Mutating a nanobody against arsenite methyltransferase

Target sequence, arsenite methyltransferase: MFGIRKKALRAMSPGEIKEAVKAKYSRVAKEPCAPFNFPVGRDFALKVGYPEEILNTLPSSMYESFTGANNPQALAELKEGETVLDLGCGAGLDIYFYAKALGCQGRAYGLDISEDMVKKARINMEQAEIKNVEIKCGHSDRLPFTDNFFDVVASNGIYNLSPDKEAVMQEVYRVLKPGGRTVFCEIVLKEKAPKELKKNIDDWFRCIGGALSEEEFFSLMQKAGFKNIAIISKVRNARTGHPLAVCANARAYKP

Starting binder, a 118-residue nanobody (VHH): QVQLQESGGGLVQAGGSLRLSCAASAADFSYYAMGWYRQAPGKERAAAAAAQPDGRTIAADSVKGRFTISRDNAKNTVYLQMNSLKPEDTAVYYCAALFFMYGGSEYWGQGTQVTVSS

Folding the sequences together gives this model.
Amino acid sequence: MFGIRKKALRAMSPGEIKEAVKAKYSRVAKEPCAPFNFPVGRDFALKVGYPEEILNTLPSSMYESFTGANNPQALAELKEGETVLDLGCGAGLDIYFYAKALGCQGRAYGLDISEDMVKKARINMEQAEIKNVEIKCGHSDRLPFTDNFFDVVASNGIYNLSPDKEAVMQEVYRVLKPGGRTVFCEIVLKEKAPKELKKNIDDWFRCIGGALSEEEFFSLMQKAGFKNIAIISKVRNARTGHPLAVCANARAYKP
Amino acid sequence: QVQLQESGGGLVQAGGSLRLSCAASAADFSYYAMGWYRQAPGKERAAAAAAQPDGRTIAADSVKGRFTISRDNAKNTVYLQMNSLKPEDTAVYYCAALFFMYGGSEYWGQGTQVTVSS
Repeated sequence: MFGIRKKALRAMSPGEIKEAVKAKYSRVAKEPCAPFNFPVGRDFALKVGYPEEILNTLPSSMYESFTGANNPQALAELKEGETVLDLGCGAGLDIYFYAKALGCQGRAYGLDISEDMVKKARINMEQAEIKNVEIKCGHSDRLPFTDNFFDVVASNGIYNLSPDKEAVMQEVYRVLKPGGRTVFCEIVLKEKAPKELKKNIDDWFRCIGGALSEEEFFSLMQKAGFKNIAIISKVRNARTGHPLAVCANARAYKP
Repeated sequence: QVQLQESGGGLVQAGGSLRLSCAASAADFSYYAMGWYRQAPGKERAAAAAAQPDGRTIAADSVKGRFTISRDNAKNTVYLQMNSLKPEDTAVYYCAALFFMYGGSEYWGQGTQVTVSS
């Protein structure tokens, strides 16, 4: 009930954090009309650069639950025929664009921890007549795919929601083909996170409680084995007003 | 801390109207997303409408065209105008405030009963 006091973030196990994230984002899927403490929906997608003309041709269910960090489409540089994973696919806005770019010879996969998001994404792809797509429910730190399967792993605001970012990066590296790439939009901090950001689960849902500094993020990617790690651009964080937060648009390669 | 106080509930006949108010004790009211939830007997609580900090509003499909949320930042108050009420709108209505910046929390009112008779 509404009187239930939220546990302090420090007292939560990794499993409890995952369940809280799942529950919050399942609400985004089921009740996009609810008030959230982070931006959701069409106006936010427009703010981060999704083209209005294209959104106008889509059913509202495609974009009403959108809550990514930025627009990763140009960053991915997809080629027809590639195999792509959208990690944290939500209701499917990004994977729609990926599947279109890949053409009939390519294939897009989506993964989300929320079964409600997965169900919504599947319906959205059926309604949009997208046939080169498969959407799974699962965890980002234990991907249900074999080694060396994807040309590209893309993500849009997923790392900061994970309590074990090293495991996520190791899994992304594992499922990428040699020579493959990961591309992502993510909130990073200009310096190490202040302690107060690690106290409140609501800041976790805003993708700043789990955020790393740029240096910490880069070091973690190097540990996983990525090479040619590049921040292509940094833009103002559209999700929160924290003075340390920026959105990094990045790419890295598996040698 | 934010305290929320709902008012304006009551008994009304089908087809009638009610206006709910929610007064908030918040220094930075304009930084809150405001919303109304409702819980009908035997059902889960469901979102009815929300007003974002920038003034944009969203309503659930079940109430679109009948319910209008609005906010008055000068009075720290959010409203729900409910028209063309139906018996299925009978529920306890809760006001909610969710801080859009860092460091904040979510807050809930105690609820106000709306009963729509046939």

The site centers on a target loop running from E31 to V40, which carries P35, F36 and F38. Around it lie the helical residues K24, R27, D43, D202, D203 and R206, the N-terminal F2 and K6, and a second loop at G241 to P243. In the starting design, the binder's CDR3 reaches across the central loop to R206 and the second loop, CDR2 lies against target C33, P35 and D43, and the framework meets target F2, R27 and E31.

All structures and outcomes here come from a structural model, so the effects are plausible predictions that no experiment has checked. Numbering is sequential along each chain and follows no antibody scheme. Every mutation is in the binder, and each mutant is built on and compared with the current lead, initially the starting design.

1. G103->R with E106->W, both in CDR3, scores far below the starting design. In that design the G103 backbone hydrogen bonds to target D203, and E106 forms salt bridges with target K6 and K24. The mutant cannot be placed reliably on the target, so its contacts are unknown. Tryptophan gives up the charge that complements the lysines, and arginine adds bulk where there was no side chain. Either could be responsible, and neither is kept.

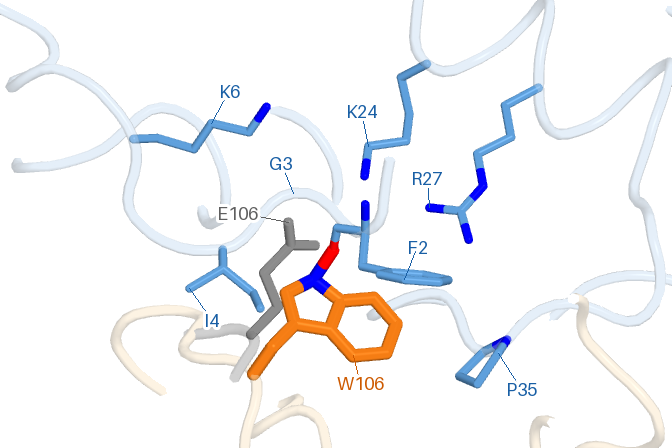
E106->W near target K6, K24 and R27, with the old side chain in gray, the new one in orange and target residues in blue. Each close-up shows one of several predicted models, with close polar atoms joined by dashes; a bond that most other predictions lack is treated as absent in the text.

2. With I58->V in CDR2, predicted affinity rises. Valine rests against target C33 as isoleucine did, while being one carbon smaller. In CDR3, E106 moves out of range of the like-charged target D202, though it also stops nestling against target K6, and G104 loses its backbone hydrogen bond to target N200. A small shift in the pose may relieve repulsion, but the contacts do not clearly explain the gain. This mutant becomes the current lead.

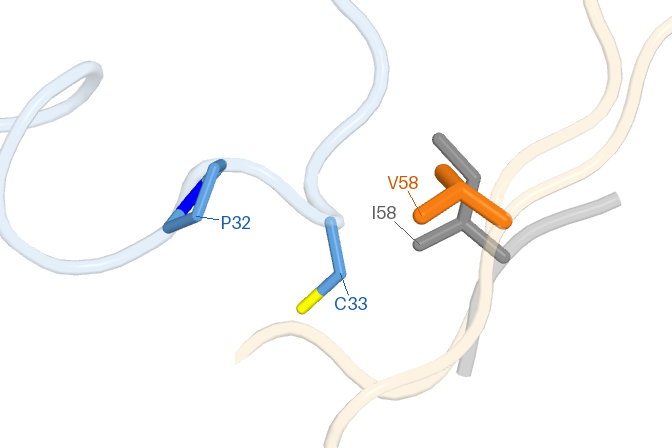
I58->V beside target P32 and C33.

3. A33->L in CDR1 and G104->S in CDR3 together make predicted affinity fall sharply. Binder A33 only grazes target P35 and F36, and G104 sits at the edge of target N200, D202 and R206. The model finds no dependable binding mode for the mutant. Light contact need not mean spare room, and these small residues may let the loops adopt their shape, although the pair cannot be separated here. Both mutations are dropped.

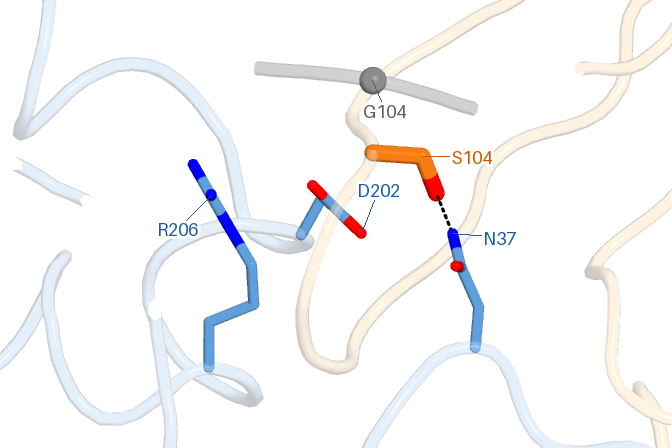
G104->S near target N37, D202 and R206.

4. Q52->K in CDR2 scores far below the current lead. The glutamine makes only glancing contact with target F36, and with lysine the complex is too uncertain to read. The change puts a positive charge near binder R56 in the same CDR, which might be unfavorable, but the lost contact alone does not account for such a large drop. The lead keeps Q52.

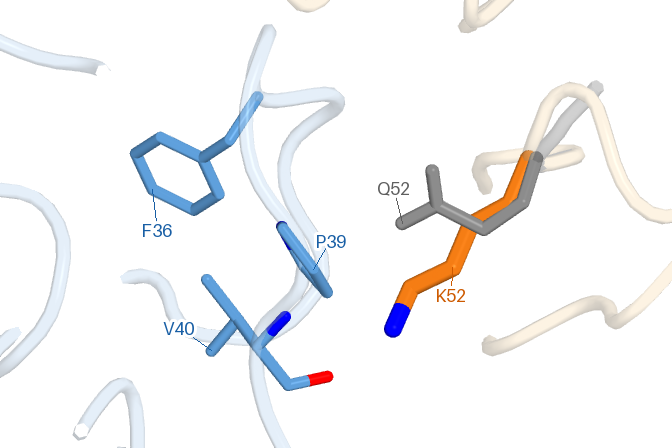
Q52->K overlaid on the earlier design's pose, with target F36, P39 and V40.

5. Predicted affinity increases with R56->H in CDR2 and F99->Y in CDR3. In the lead, R56 simply lies against target D43, whereas histidine keeps that contact and adds a hydrogen bond to the carboxylate. Y99 retains the backbone hydrogen bond that F99 made to target R206, with no evident partner for its new hydroxyl. Framework W108 also comes into contact with target F2. The histidine bond is a plausible contributor, but neither mutation is tested alone. Both carry forward in the new lead.

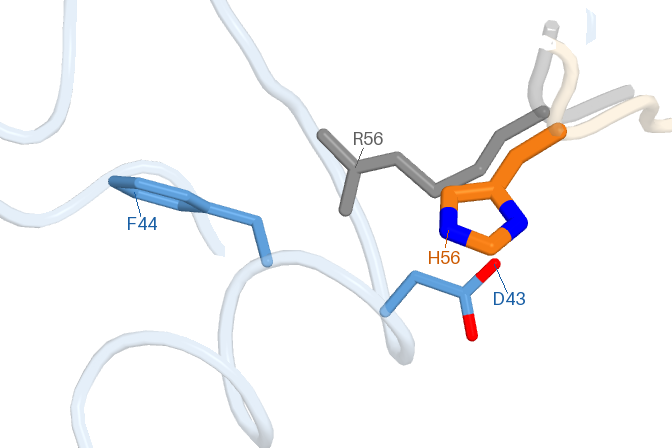
R56->H next to target D43 and F44.

6. Y102->L in CDR3 scores below the current lead. The tyrosine ring lies along target G241, H242 and P243. Leucine keeps H242 but leaves the other two and turns toward target L197 and D203. Nearby, the backbone hydrogen bond to target R206 passes from binder Y99 to F100, and L98 loses touch with target N37. Farther away, Y94 leaves target F2 and W108 reaches target M1. A flat aromatic ring probably fits the second loop better than a branched side chain and helps hold CDR3 in position. Y102 stays.

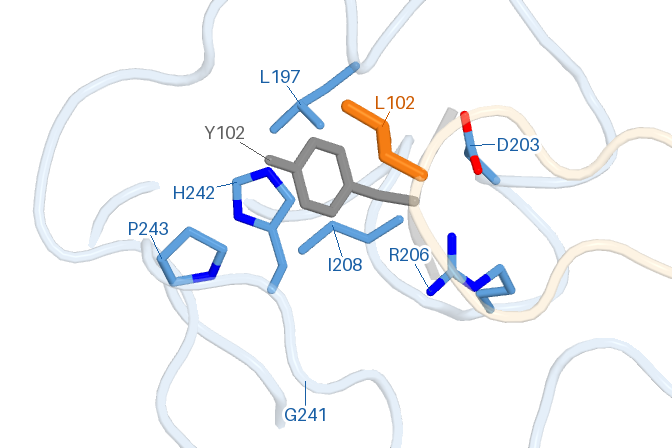
Y102->L among target L197, D203, G241, H242 and P243.

7. F100->M in CDR3 leaves predicted affinity essentially unchanged. Methionine covers the same target residues as phenylalanine: N37, F38 and P39. This patch appears to accept a flexible hydrophobic side chain about as readily as a ring. With nothing gained, the lead retains F100.

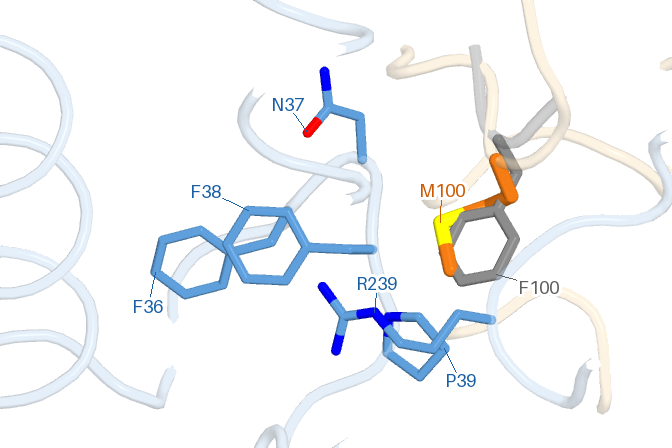
F100->M against target N37, F38 and P39.

8. Predicted affinity decreases steeply with S105->L in CDR3. The serine just brushes target D202, and the leucine mutant has no trustworthy position on the target. As a single mutation, it shows that this lightly contacting position matters in the model. A larger, nonpolar side chain may sit poorly beside the aspartate or may distort the loop. It is not kept.

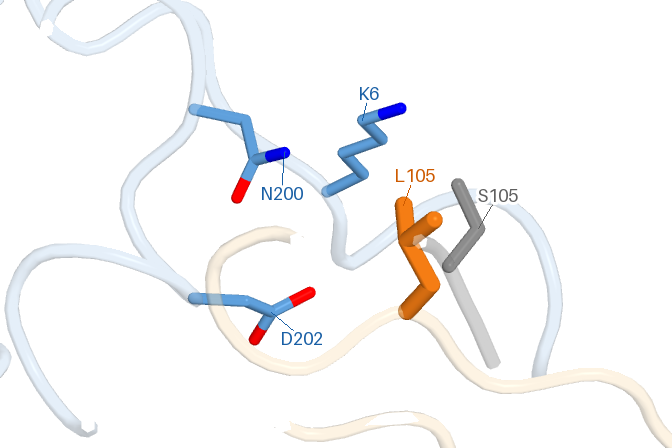
S105->L overlaid on the earlier design's pose, with target K6, N200 and D202.

9. The CDR1 pair M34->V and G35->T scores far below the current lead. Both original residues have only marginal contact with target P35, and the mutant does not settle into a credible complex. In a nanobody, position 34 usually points into the core, so valine could disturb the fold, while threonine could fill space that glycine leaves for the target proline. These remain inferences about a joint result. The lead is unchanged.

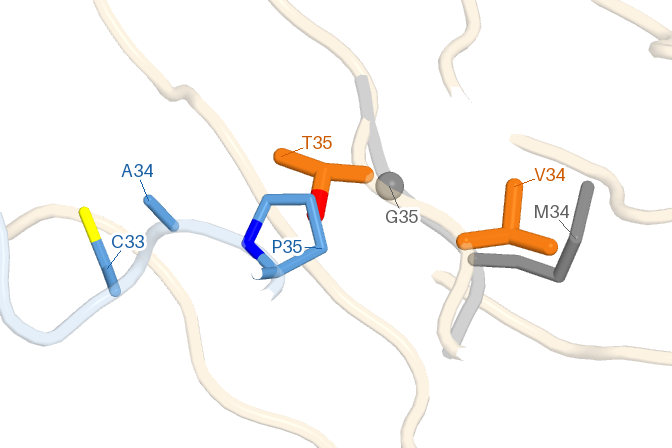
M34->V and G35->T overlaid on the earlier design's pose, with target C33, A34 and P35.

10. Combining A33->L in CDR1 with G103->R in CDR3 brings a large fall in predicted affinity. The lead has A33 just within reach of target P35 and F36, and the G103 backbone bonded to target D203. No reliable arrangement emerges for the mutant. Both mutations have now fared badly with different partners, which casts suspicion on added bulk at each position without isolating either. Neither carries forward.

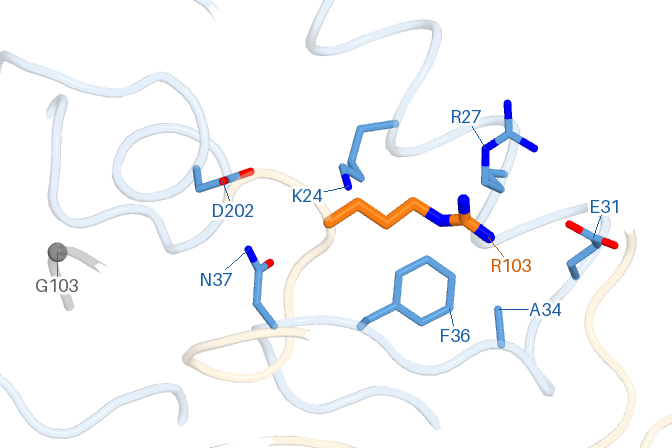
G103->R overlaid on the earlier design's pose, with target K24, R27, N37 and D202.

11. G103->A with G104->D, adjacent in CDR3, scores far below the current lead. G103 supplies the backbone bond to target D203, and G104 skirts target N200, D202 and R206. The mutant's placement is again unresolved. Glycine allows backbone angles that other residues resist, so even alanine may strain this turn, and aspartate would bring negative charge toward target D202 and D203. Both glycines stay.

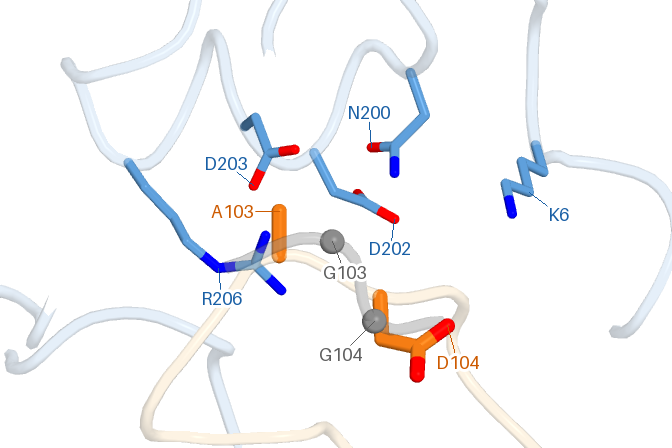
G103->A and G104->D overlaid on the earlier design's pose, with target N200, D202, D203 and R206.

12. For A33->L in CDR1 with Y99->P in CDR3, predicted affinity falls a long way. In the lead, Y99 hydrogen bonds to target R206 through its backbone, and A33 borders target P35 and F36. The model cannot dock the mutant with confidence. Proline restricts the backbone and could upset the bond to R206, but A33->L also appears in earlier poor mutants, so proline cannot be singled out. Both are discarded.

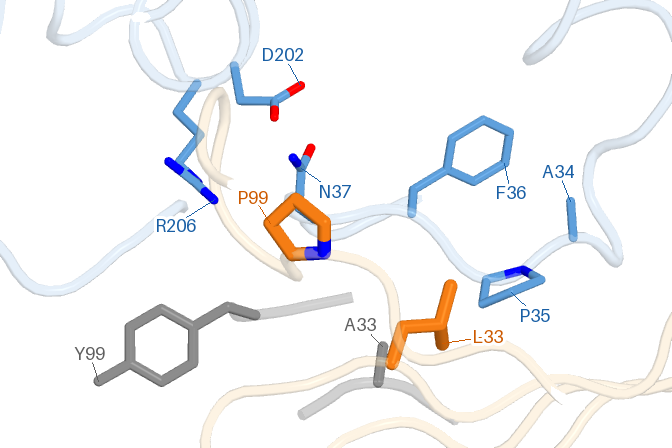
A33->L and Y99->P overlaid on the earlier design's pose, with target P35, F36 and R206.

13. Q52->K in CDR2 with M101->Q in CDR3 scores far above the current lead. Q52 was barely in reach of target V40. K52 hydrogen bonds to the V40 backbone and lies against target D43, forming a salt bridge with it, as suits a lysine beside an acid. Binder H56 loses its hydrogen bond to D43, and binder D54 comes close to that same negative charge. Q101 gives up the methionine's backbone bond to target R206 and most of its contact with target G241, while F100 extends onto target F36.

The same lysine scored far below the lead in mutant 4, when the binder still had R56, F99 and M101. Its effect therefore depends on context. Removing the neighboring arginine may have opened D43 to it, or Q101 may let the binder settle differently. Both mutations enter the new lead.

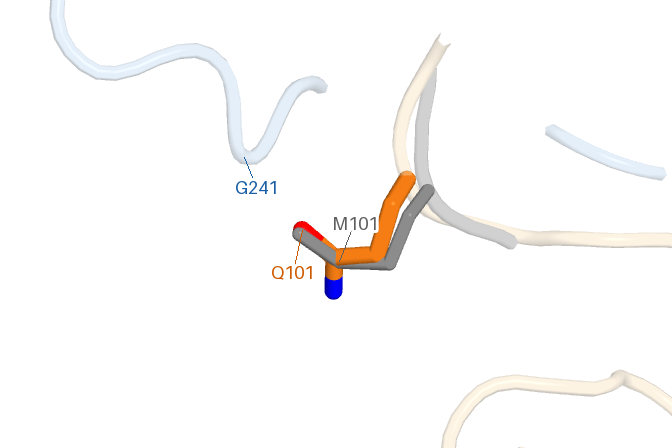
M101->Q beside target G241.

14. With D54->G in CDR2 and E106->D in CDR3, predicted affinity decreases greatly. In the lead, D54 is near the like-charged target D43, and E106 forms a salt bridge with target K6. The mutant yields no well-defined complex. Glycine removes a possible repulsion but may loosen CDR2, and aspartate keeps the charge but may be too short to reach K6. Their effects cannot be told apart, and neither is kept.

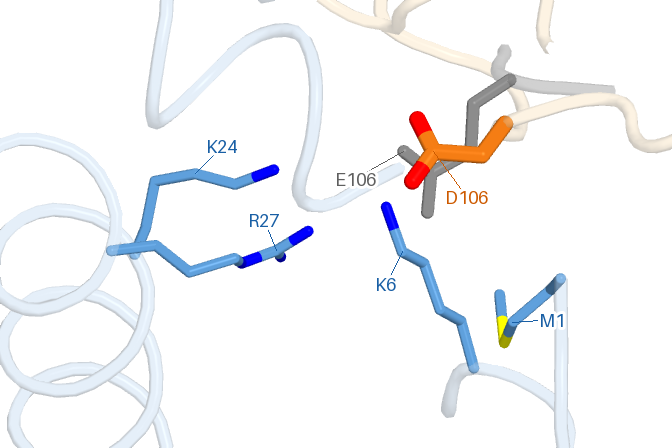
E106->D overlaid on the earlier design's pose, with target K6, K24 and R27.

15. L98->V with F100->L, both in CDR3, scores about level with the current lead. V98 still rests on target P35, F36 and N37. L100 keeps target N37, lets go of F36, F38 and P39, and gains a backbone hydrogen bond to target R206. Binder E106 regains a salt bridge with target K24, while K52 loses its contacts with target V40 and D43. The gains and losses may offset each other, which also suggests that the K52 contacts are not indispensable. The lead stands.

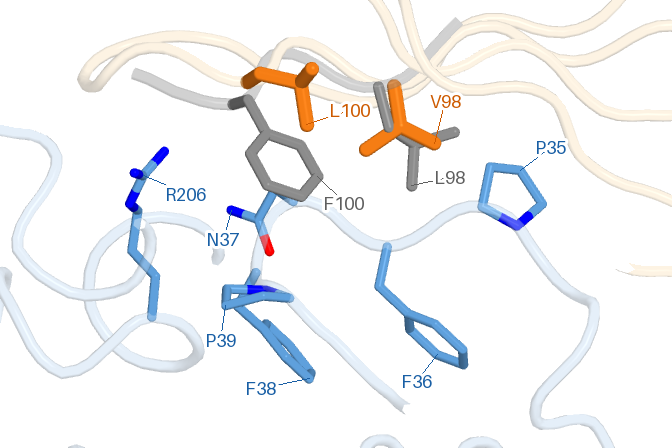
L98->V and F100->L along target P35 to P39, with target R206.

The best design overall is mutant 13, which carries Q52->K, R56->H, I58->V, F99->Y and M101->Q. It scores far above the starting design, and its interface is predicted with confidence.

Final sequence: QVQLQESGGGLVQAGGSLRLSCAASAADFSYYAMGWYRQAPGKERAAAAAAKPDGHTVAADSVKGRFTISRDNAKNTVYLQMNSLKPEDTAVYYCAALYFQYGGSEYWGQGTQVTVSS

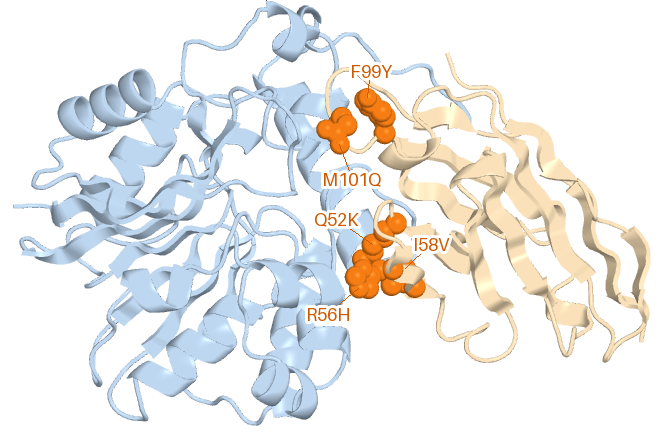
The whole final complex, with the target in pale blue, the binder in pale orange and the side chains that differ from the start as orange spheres.

For this target, the predictions favor a binder that covers the central loop with mostly hydrophobic side chains. Binder Y37, A47, A50, V58, L98 and F100 do this, and R45 and Y94 cover target F2. Valine is preferred to isoleucine beside target C33. Position 100 accepts methionine, or leucine when paired with V98, without improving. Against target G241 to P243, tyrosine at 102 is favored over leucine.

At the polar edges, the predictions favor K52 and H56 near target D43, with lysine scoring well only in a design that also has H56, Y99 and Q101. The best design also keeps glutamate at 106 for target K6, and backbone hydrogen bonds from Y99 to target R206 and from G103 to target D203.

The predictions argue against enlarging the small residues A33, G35, G103, G104 and S105, even where they scarcely contact the target. Only S105->L is tested alone, so the other warnings rest on paired mutations, as do those against valine at 34, glycine at 54, proline at 99, and tryptophan or aspartate at 106.